Student: How does a small helical binder grip a site where aromatic rings and prolines lie among charged and polar loop residues? That is the problem on this alkyl hydroperoxide reductase from unclassified Candidatus Omnitrophota.

The target sequence is: MRNLLTVGAFFVVLSWQGAIGASAQEGKELVGTPAPAWKLAEWFNSQPLSLEQLKGKVALVRWWTGPECPYCAASAPYLVQWDERYRRRGLIVVGIYHHKSPVPLTREHVGQLVERYGFRFPVAVDPDWWTLQQWWLKGRPQSWTSVSFLIDKRGIIRHVHPGGSYTEEEARAMESLIGKLLEEDVS

The starting minibinder is: MKDEELLEKYIELTREMKRIYEETGDKEKYEELEKESNKIEIEFFRRGKIREFLEKYYERKKKE

Co-folded model of the target and the binder:
């Protein structure tokens, strides 16, 4: 009868490595699938939009929140820059605000944030995180509430960036992919 | 894990994140803790308690 004492030299291989792999792969399974519909409110800088209306454009859809994350806030200028740089070539940036603070969720509050970040692209509110749940959280072990999606002219998700921060390298890669998607033909 | 245990862990995480940002600027370490804090936010969202959780967190933060 071999007892448990002989397994004392056995290191417990926790699923820790699996957890690291899962975090590095967040949203990978969404690439190649159609972007789901959305249910959004309180549009700024545009009339209400649907994903069907965006067919034929490359869309960058970004969930964002207030300035409580300084590294996430530092990524906002990339969105502004890409909107300015690629809008005439067929990029549309859509910023989706998801509320994570105790202040009342009001149009005035969100509008102040839009002005603070200099967002001139369409912004909408996901007031109950319902759309975020459908696109990102439902049934998934996600580690982030902010996320970016690059969606091609046919409405297919081509890239998912978990989290609200872009390193310079990540931003460069995203910009390169934007350019590639803008050159693709809609057949 | 119980709601109060998650809240206490969240408070500790955000306190350490603030310290790291202000003292070292170690972005990689900050983001490791941020992932853990976001998982707690998501868990409270899934429990249908995200608003109550945020209210409790900010109430505790005022005392600091």
């Amino acid at each position: 009868m071999r007892n448990l004492l002989t397994v004392g030299a056995f290191f417990v291989v926790l699923s820790w490595q699996g957890a690291i792999g899962a975090s590095a792969q967040e949203g990978k399974e969404l690439v190649g699938t159609p972007a789901p519909a959305w249910k959004l409110a309180e549009w700024f800088n545009s009339q209400p939009l649907s994903l069907e209306q965006l067919k034929g454009k490359v869309a960058l859809v970004r969930w964002w929140t207030g300035p409580e994350c300084p590294y996430c806030a530092a990524s906002a200028p990339y969105l502004v820059q890409w909107d300015e740089r690629y809008r005439r070539r067929g990029l549309i940036v859509v910023g989706i605000y998801h509320h994570k603070s105790p202040v009342p969720l009001t149009r005035e509050h969100v509008g102040q944030l839009v002005e603070r970040y200099g967002f001139r692209f369409p912004v909408a509110v996901d007031p109950d995180w319902w759309t975020l749940q459908q696109w990102w959280l439902k049934g998934r072990p996600q580690s982030w509430t902010s996320v970016s999606f690059l969606i091609d002219k046919r409405g297919i998700i081509r890239h998912v960036h978990p989290g609200g921060s872009y390193t310079e390298e990540e931003a460069r890669a995203m910009e390169s992919l934007i350019g590639k998607l803008l050159e693709e033909d809609v057949s | 894990m119980k709601d109060e245990e998650l809240l206490e862990k969240y408070i500790e995480l955000t306190r350490e994140m603030k310290r790291i940002y202000e003292e070292t600027g170690d972005k990689e370490k900050y983001e490791e803790l941020e992932k853990e804090s976001n998982k707690i936010e998501i868990e409270f969202f899934r429990r249908g308690k995200i608003r109550e959780f945020l209210e409790k967190y900010y109430e505790r933060k005022k005392k600091e």

Tutor: It needs nonpolar surface against the rings, and partners for the polar groups it covers. All the structures and outcomes here come from prediction, and none from experiment. Every substitution is in the binder, and each mutant is built on and compared with the running best.

Student: Take K27I with Y58F. K27, in helix 2, packs on target Y71 and hydrogen-bonds to target S165; Y58, in helix 3, rests on target P102. Is the pair worth keeping?

Tutor: No, predicted binding declines. Both packing contacts survive, but isoleucine cannot make the hydrogen bond, and binder E31 bonds to target S165 instead. Losing either the lysine's amine or the tyrosine's hydroxyl could be the cost.

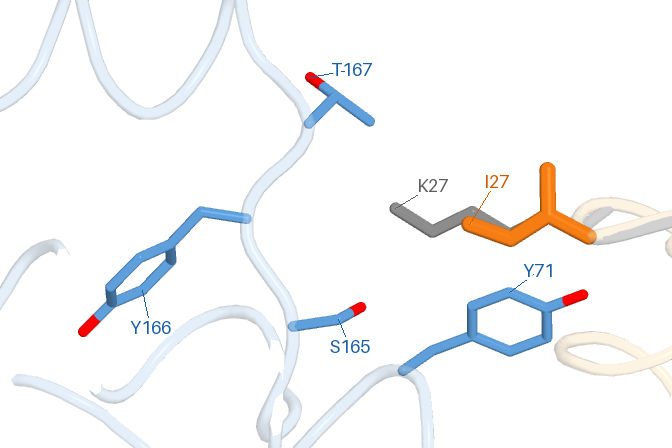
K27I near target Y71 and S165, with the old side chain gray, the new one orange and target residues blue. Only one of the repeated predictions is pictured each time, with dashes for its possible hydrogen bonds; the description keeps to bonds found in a majority of the models.

Student: E41, in helix 2, forms a salt bridge with target K100, and I50, in helix 3, packs on target W129. Does E41D with I50V weaken binding?

Tutor: Yes, the predicted binding is much weaker. The salt bridge and the tryptophan contact persist, but binder N38 loses its hydrogen bond to the backbone of target T145 and gains one to target K100. Shorter side chains may shift how the helices sit.

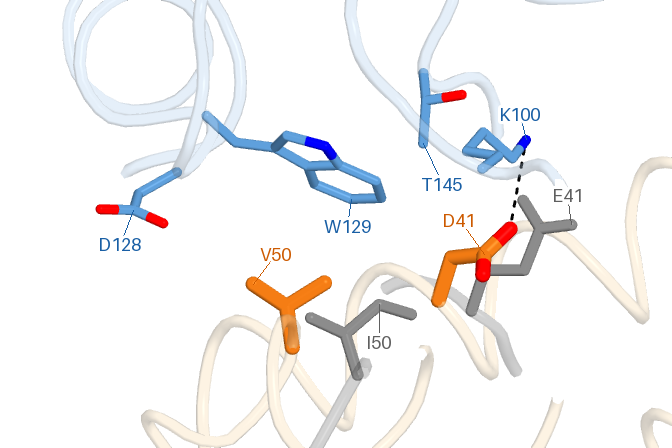
E41D and I50V with target K100, D128, W129 and T145.

Student: In helix 2, K35 lies against target S143 and W144, and K39 against target S143. Does K35Y with K39L bind better?

Tutor: No, it is predicted to bind far worse. The mutant has no reliable placement on the target, so its contacts cannot be read. This loop may prefer flexible, charged neighbors to hydrophobic ones.

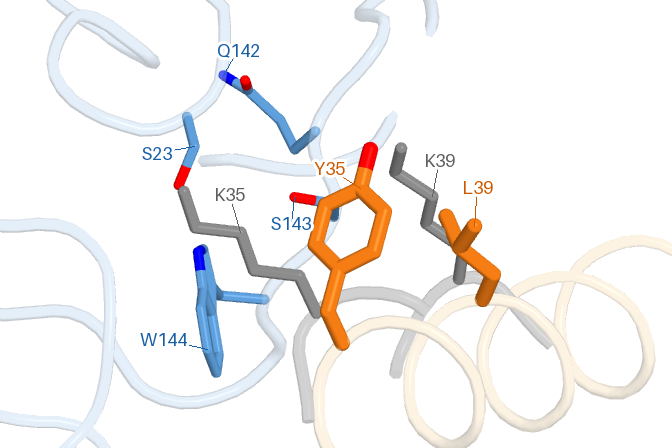
K35Y and K39L with target S23, Q142, S143 and W144.

Student: Y21, in helix 1, packs on target P70 and Y71. What affinity change is expected for Y21W?

Tutor: A large predicted decrease. Tryptophan touches the same residues, but binder K27 loses its hydrogen bond to target S165. The bigger ring may nudge this end of the binder out of position.

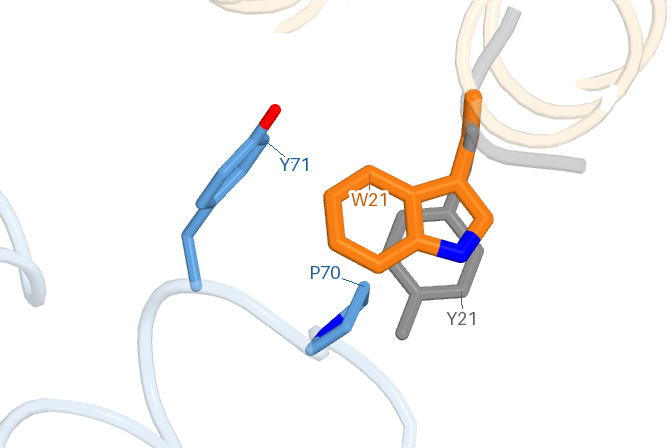
Y21W beside target P70 and Y71.

Student: Which way does I50V alone push binding, given that I50 leans on target W129?

Tutor: Downward, in the prediction. Valine still reaches the ring but, one carbon smaller, probably covers it less well. The drop is milder than with E41D included, which suggests that shortening E41 added its own cost.

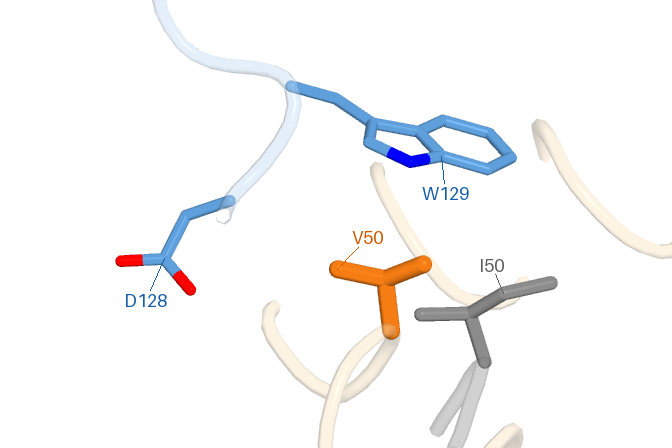
I50V beside target D128 and W129.

Student: Y21 sits on target P70 and Y71, while R46, in helix 2, hydrogen-bonds to the backbone of target L137 and R140. Would Y21F with R46P be worth adopting?

Tutor: No, computed binding falls sharply. F21 keeps the ring contacts, while P46 loses those bonds and only grazes target Q133. Proline lacks a backbone NH and may distort the helix, though the missing tyrosine hydroxyl could also matter.

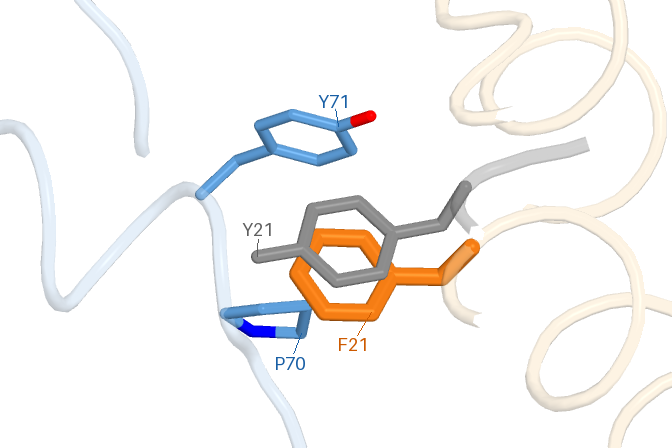
Y21F beside target P70 and Y71.

Student: E34 and K35, in helix 2, both touch target W144, and K35 also touches target S143. Does E34R with K35N make a weaker binder?

Tutor: Yes, far weaker by prediction, with no dependable bound arrangement. Reversing one charge and removing its neighbor may unsettle the surface facing target W144, but the effects cannot be separated.

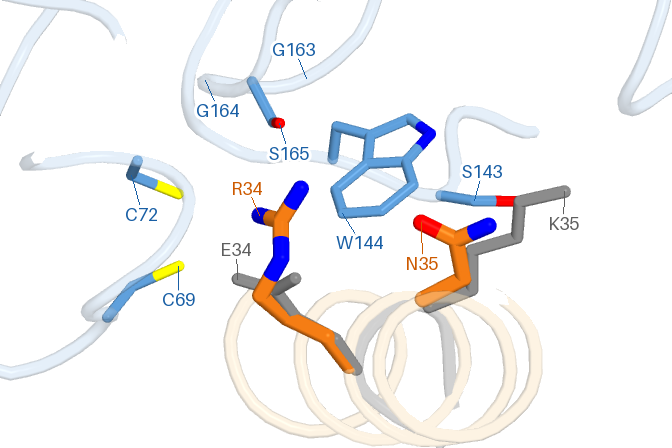
E34R and K35N, laid onto the earlier design's pose, near target C69, S143 and W144.

Student: Does R46L, replacing the arginine that bonds to the backbone of target L137 and R140, improve binding?

Tutor: No, predicted binding stays about the same, so it is not kept. Leucine makes no lasting target contact, so those bonds seem dispensable, perhaps because water can replace them. The trouble with Y21F and R46P therefore probably lay in the proline or the lost hydroxyl.

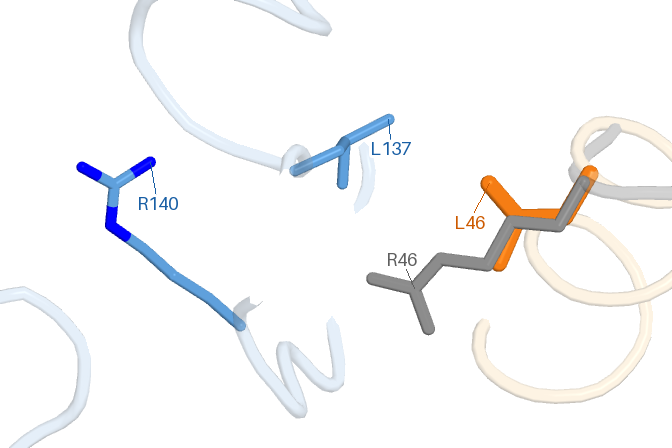
R46L near target L137 and R140.

Student: E31, in helix 2, packs against target W144. What is the expected affinity change for E31L?

Tutor: A predicted increase, and this mutant becomes the running best. L31 rests on target S165, while binder E34 gains contact with target C69 and binder I42 with target W144. Leucine likely spares the cost of partly burying a charge and lets the helix settle closer.

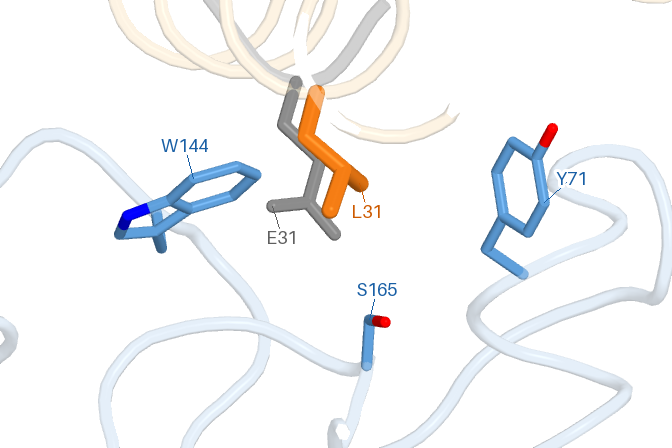
E31L with target Y71, W144 and S165.

Student: L54, in helix 3, lies along target K100. In which direction does L54F move binding?

Tutor: The prediction hardly moves, so leucine stays. F54 keeps that contact, and both it and binder Y58 now touch target S101. This loop apparently tolerates extra bulk without rewarding it.

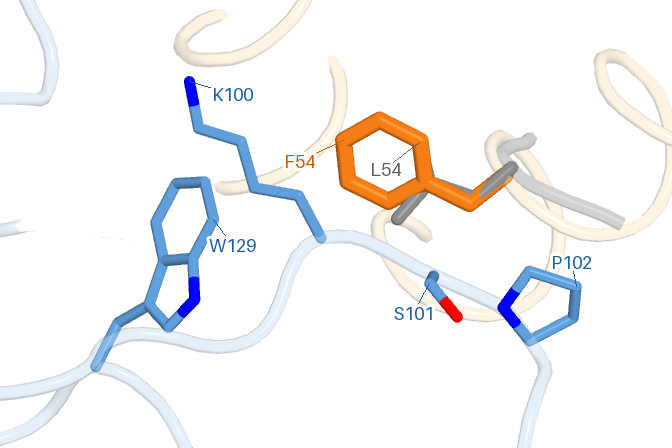
L54F with target K100, S101, P102 and W129.

Student: F45, in helix 2, packs on target W129, Q133 and L137, and Y58 on target P102. Is F45E with Y58F worth keeping?

Tutor: No, modelled binding declines. E45 still touches target W129 and hydrogen-bonds to target Q133, but leaves target L137, and binder R46 loses its backbone partners. A carboxylate probably suits this largely nonpolar patch poorly. F58 stays on the proline, yet Y58F is never tried alone and may share the blame.

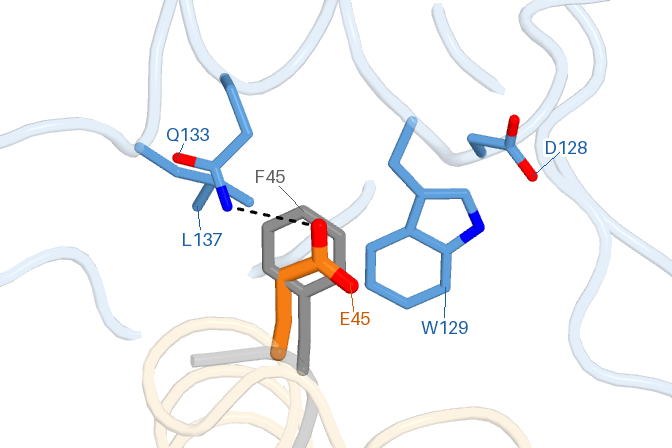
F45E with target D128, W129, Q133 and L137.

Student: E34 now packs on target C69 and W144, while E55, in helix 3, just brushes target P102. Does E34S with E55I weaken binding?

Tutor: Yes, it is predicted to be weaker. I55 packs on the proline, but S34 no longer reaches target C69. Binder Y21 also leaves target P70 and Y71, and binder G25 loses its backbone hydrogen bond to that tyrosine. The binder may tilt, gaining at one end and losing more at the other.

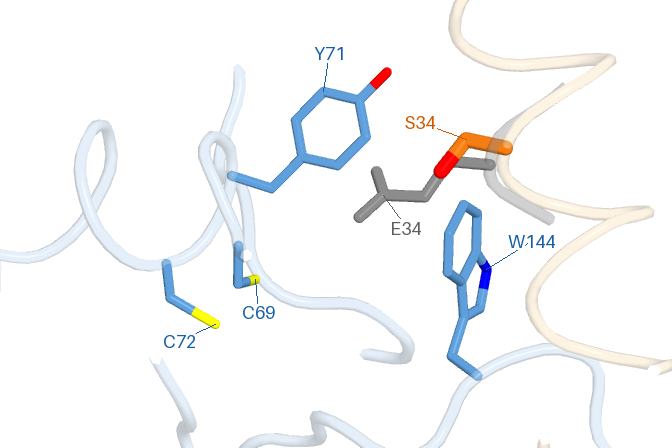
E34S with target C69, Y71, C72 and W144.

Student: K35 packs on target S143 and W144, and I50 on target W129. Does K35R with I50L bind better?

Tutor: Yes, predicted binding goes up, and both substitutions join E31L in the running best. R35 keeps the packing and adds a salt bridge to target E26 and a hydrogen bond to target S143. L50 stays on the tryptophan. Arginine's reach and broad charged tip offer a plausible explanation, but neither substitution is isolated.

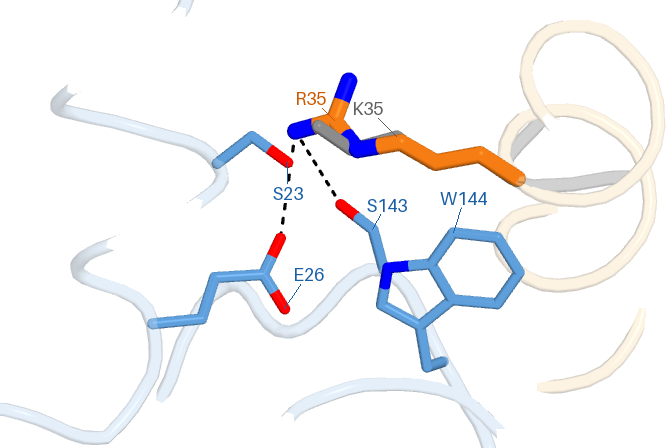
K35R with target S23, E26, S143 and W144.

Student: With R35 engaging target E26, S143 and W144, and L50 on target W129, what affinity change is expected for R35T with L50M?

Tutor: A steep predicted decrease, with no trustworthy bound position. Threonine is short, uncharged and less suited to helices, so it is unlikely to replace arginine. Methionine's flexibility could also contribute.

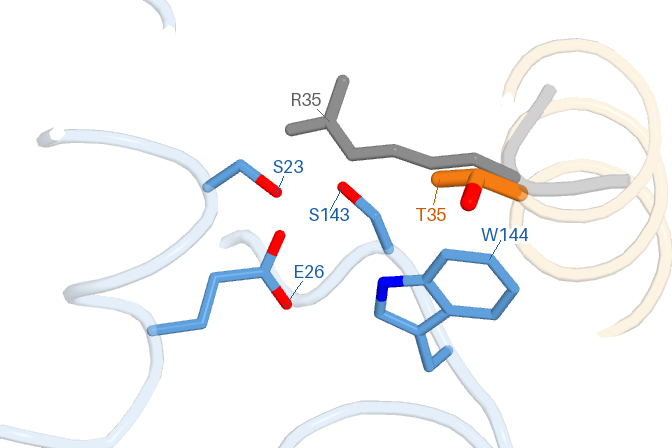
R35T, laid onto the earlier design's pose, with target S23, E26, S143 and W144.

Student: Y21 packs on target P70 and Y71, and K27 on that same tyrosine. Which way does Y21K with K27P push binding?

Tutor: Downward, as modelled. K21 finds no stable contact, and P27 only skims target Y71. Binder E34 shifts from target C69 to Y71, and binder L31 leaves target S165. Uncovering the target's rings probably loosens this end, and proline may also disturb the helix.

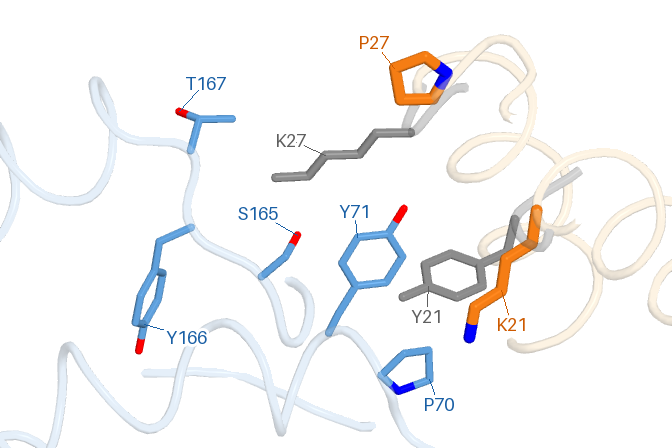
K27P and Y21K with target P70, Y71 and S165.

Student: K61, late in helix 3, has no persistent target contact. Is K61G worth adopting?

Tutor: Not especially; predicted binding barely changes, and lysine stays. Glycine makes no lasting contact either. It can destabilize a helix, but this near the chain's end that presumably matters little.

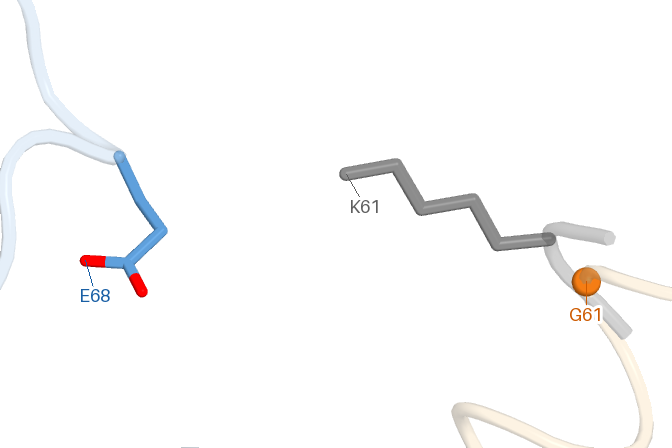
K61G with target E68.

Student: L54 now touches target K100 and S101. Does L54V make a weaker binder?

Tutor: No, just an equivalent one by prediction, and it is not carried forward. V54 keeps those contacts and adds target P102, while binder R51 hydrogen-bonds to the backbone of target S101. As with phenylalanine, added contacts bring no clear gain, so size seems unimportant here.

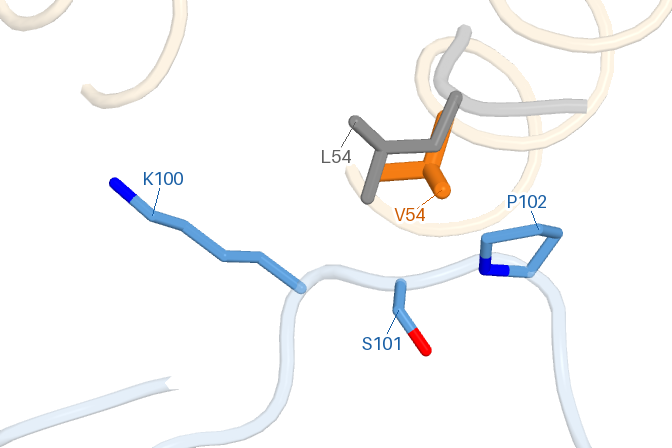
L54V with target K100, S101 and P102.

Student: Which design comes out best overall?

Tutor: The one carrying E31L, K35R and I50L. It is predicted to bind far better than the start, and its interface is modelled with confidence.

Its sequence is: MKDEELLEKYIELTREMKRIYEETGDKEKYLELERESNKIEIEFFRRGKLREFLEKYYERKKKE

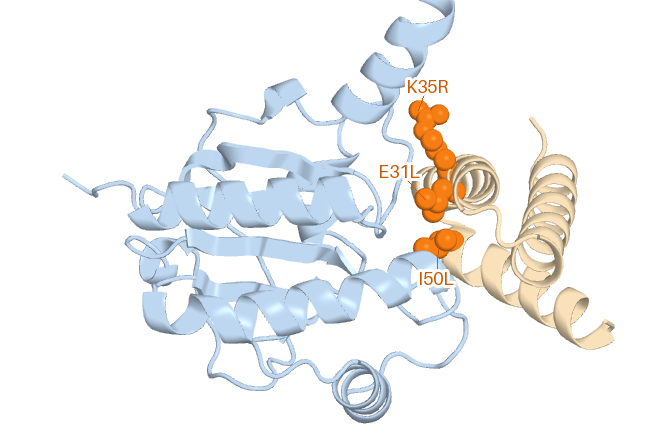
The whole final complex, with the target pale blue, the binder pale orange and side chains that differ from the start as orange spheres.

Student: So what does this target want from a binder?

Tutor: The predictions favor helix 2 lying along the target's S143 to T145 loop. On the binder, they favor leucine over glutamate at 31, glutamate at 34 against target C69 and W144, and a long positive side chain at 35, with arginine reaching target E26. Binder N38 hydrogen-bonds to target T145 and I42 packs beside it, though neither is varied. Binder E41 pairs with target K100.

On one flank, the predictions favor binder Y21 and K27 around target Y71. On the other, they favor binder F45 and leucine or isoleucine at 50 against target W129. Binder positions 46, 54 and 61 look more forgiving.

They disfavor tryptophan at 21 and valine at 50. With less certainty, because these come in pairs, they also disfavor shortening 34 or 41, losing the charge at 35, an acid at 45, and proline at 27 or 46.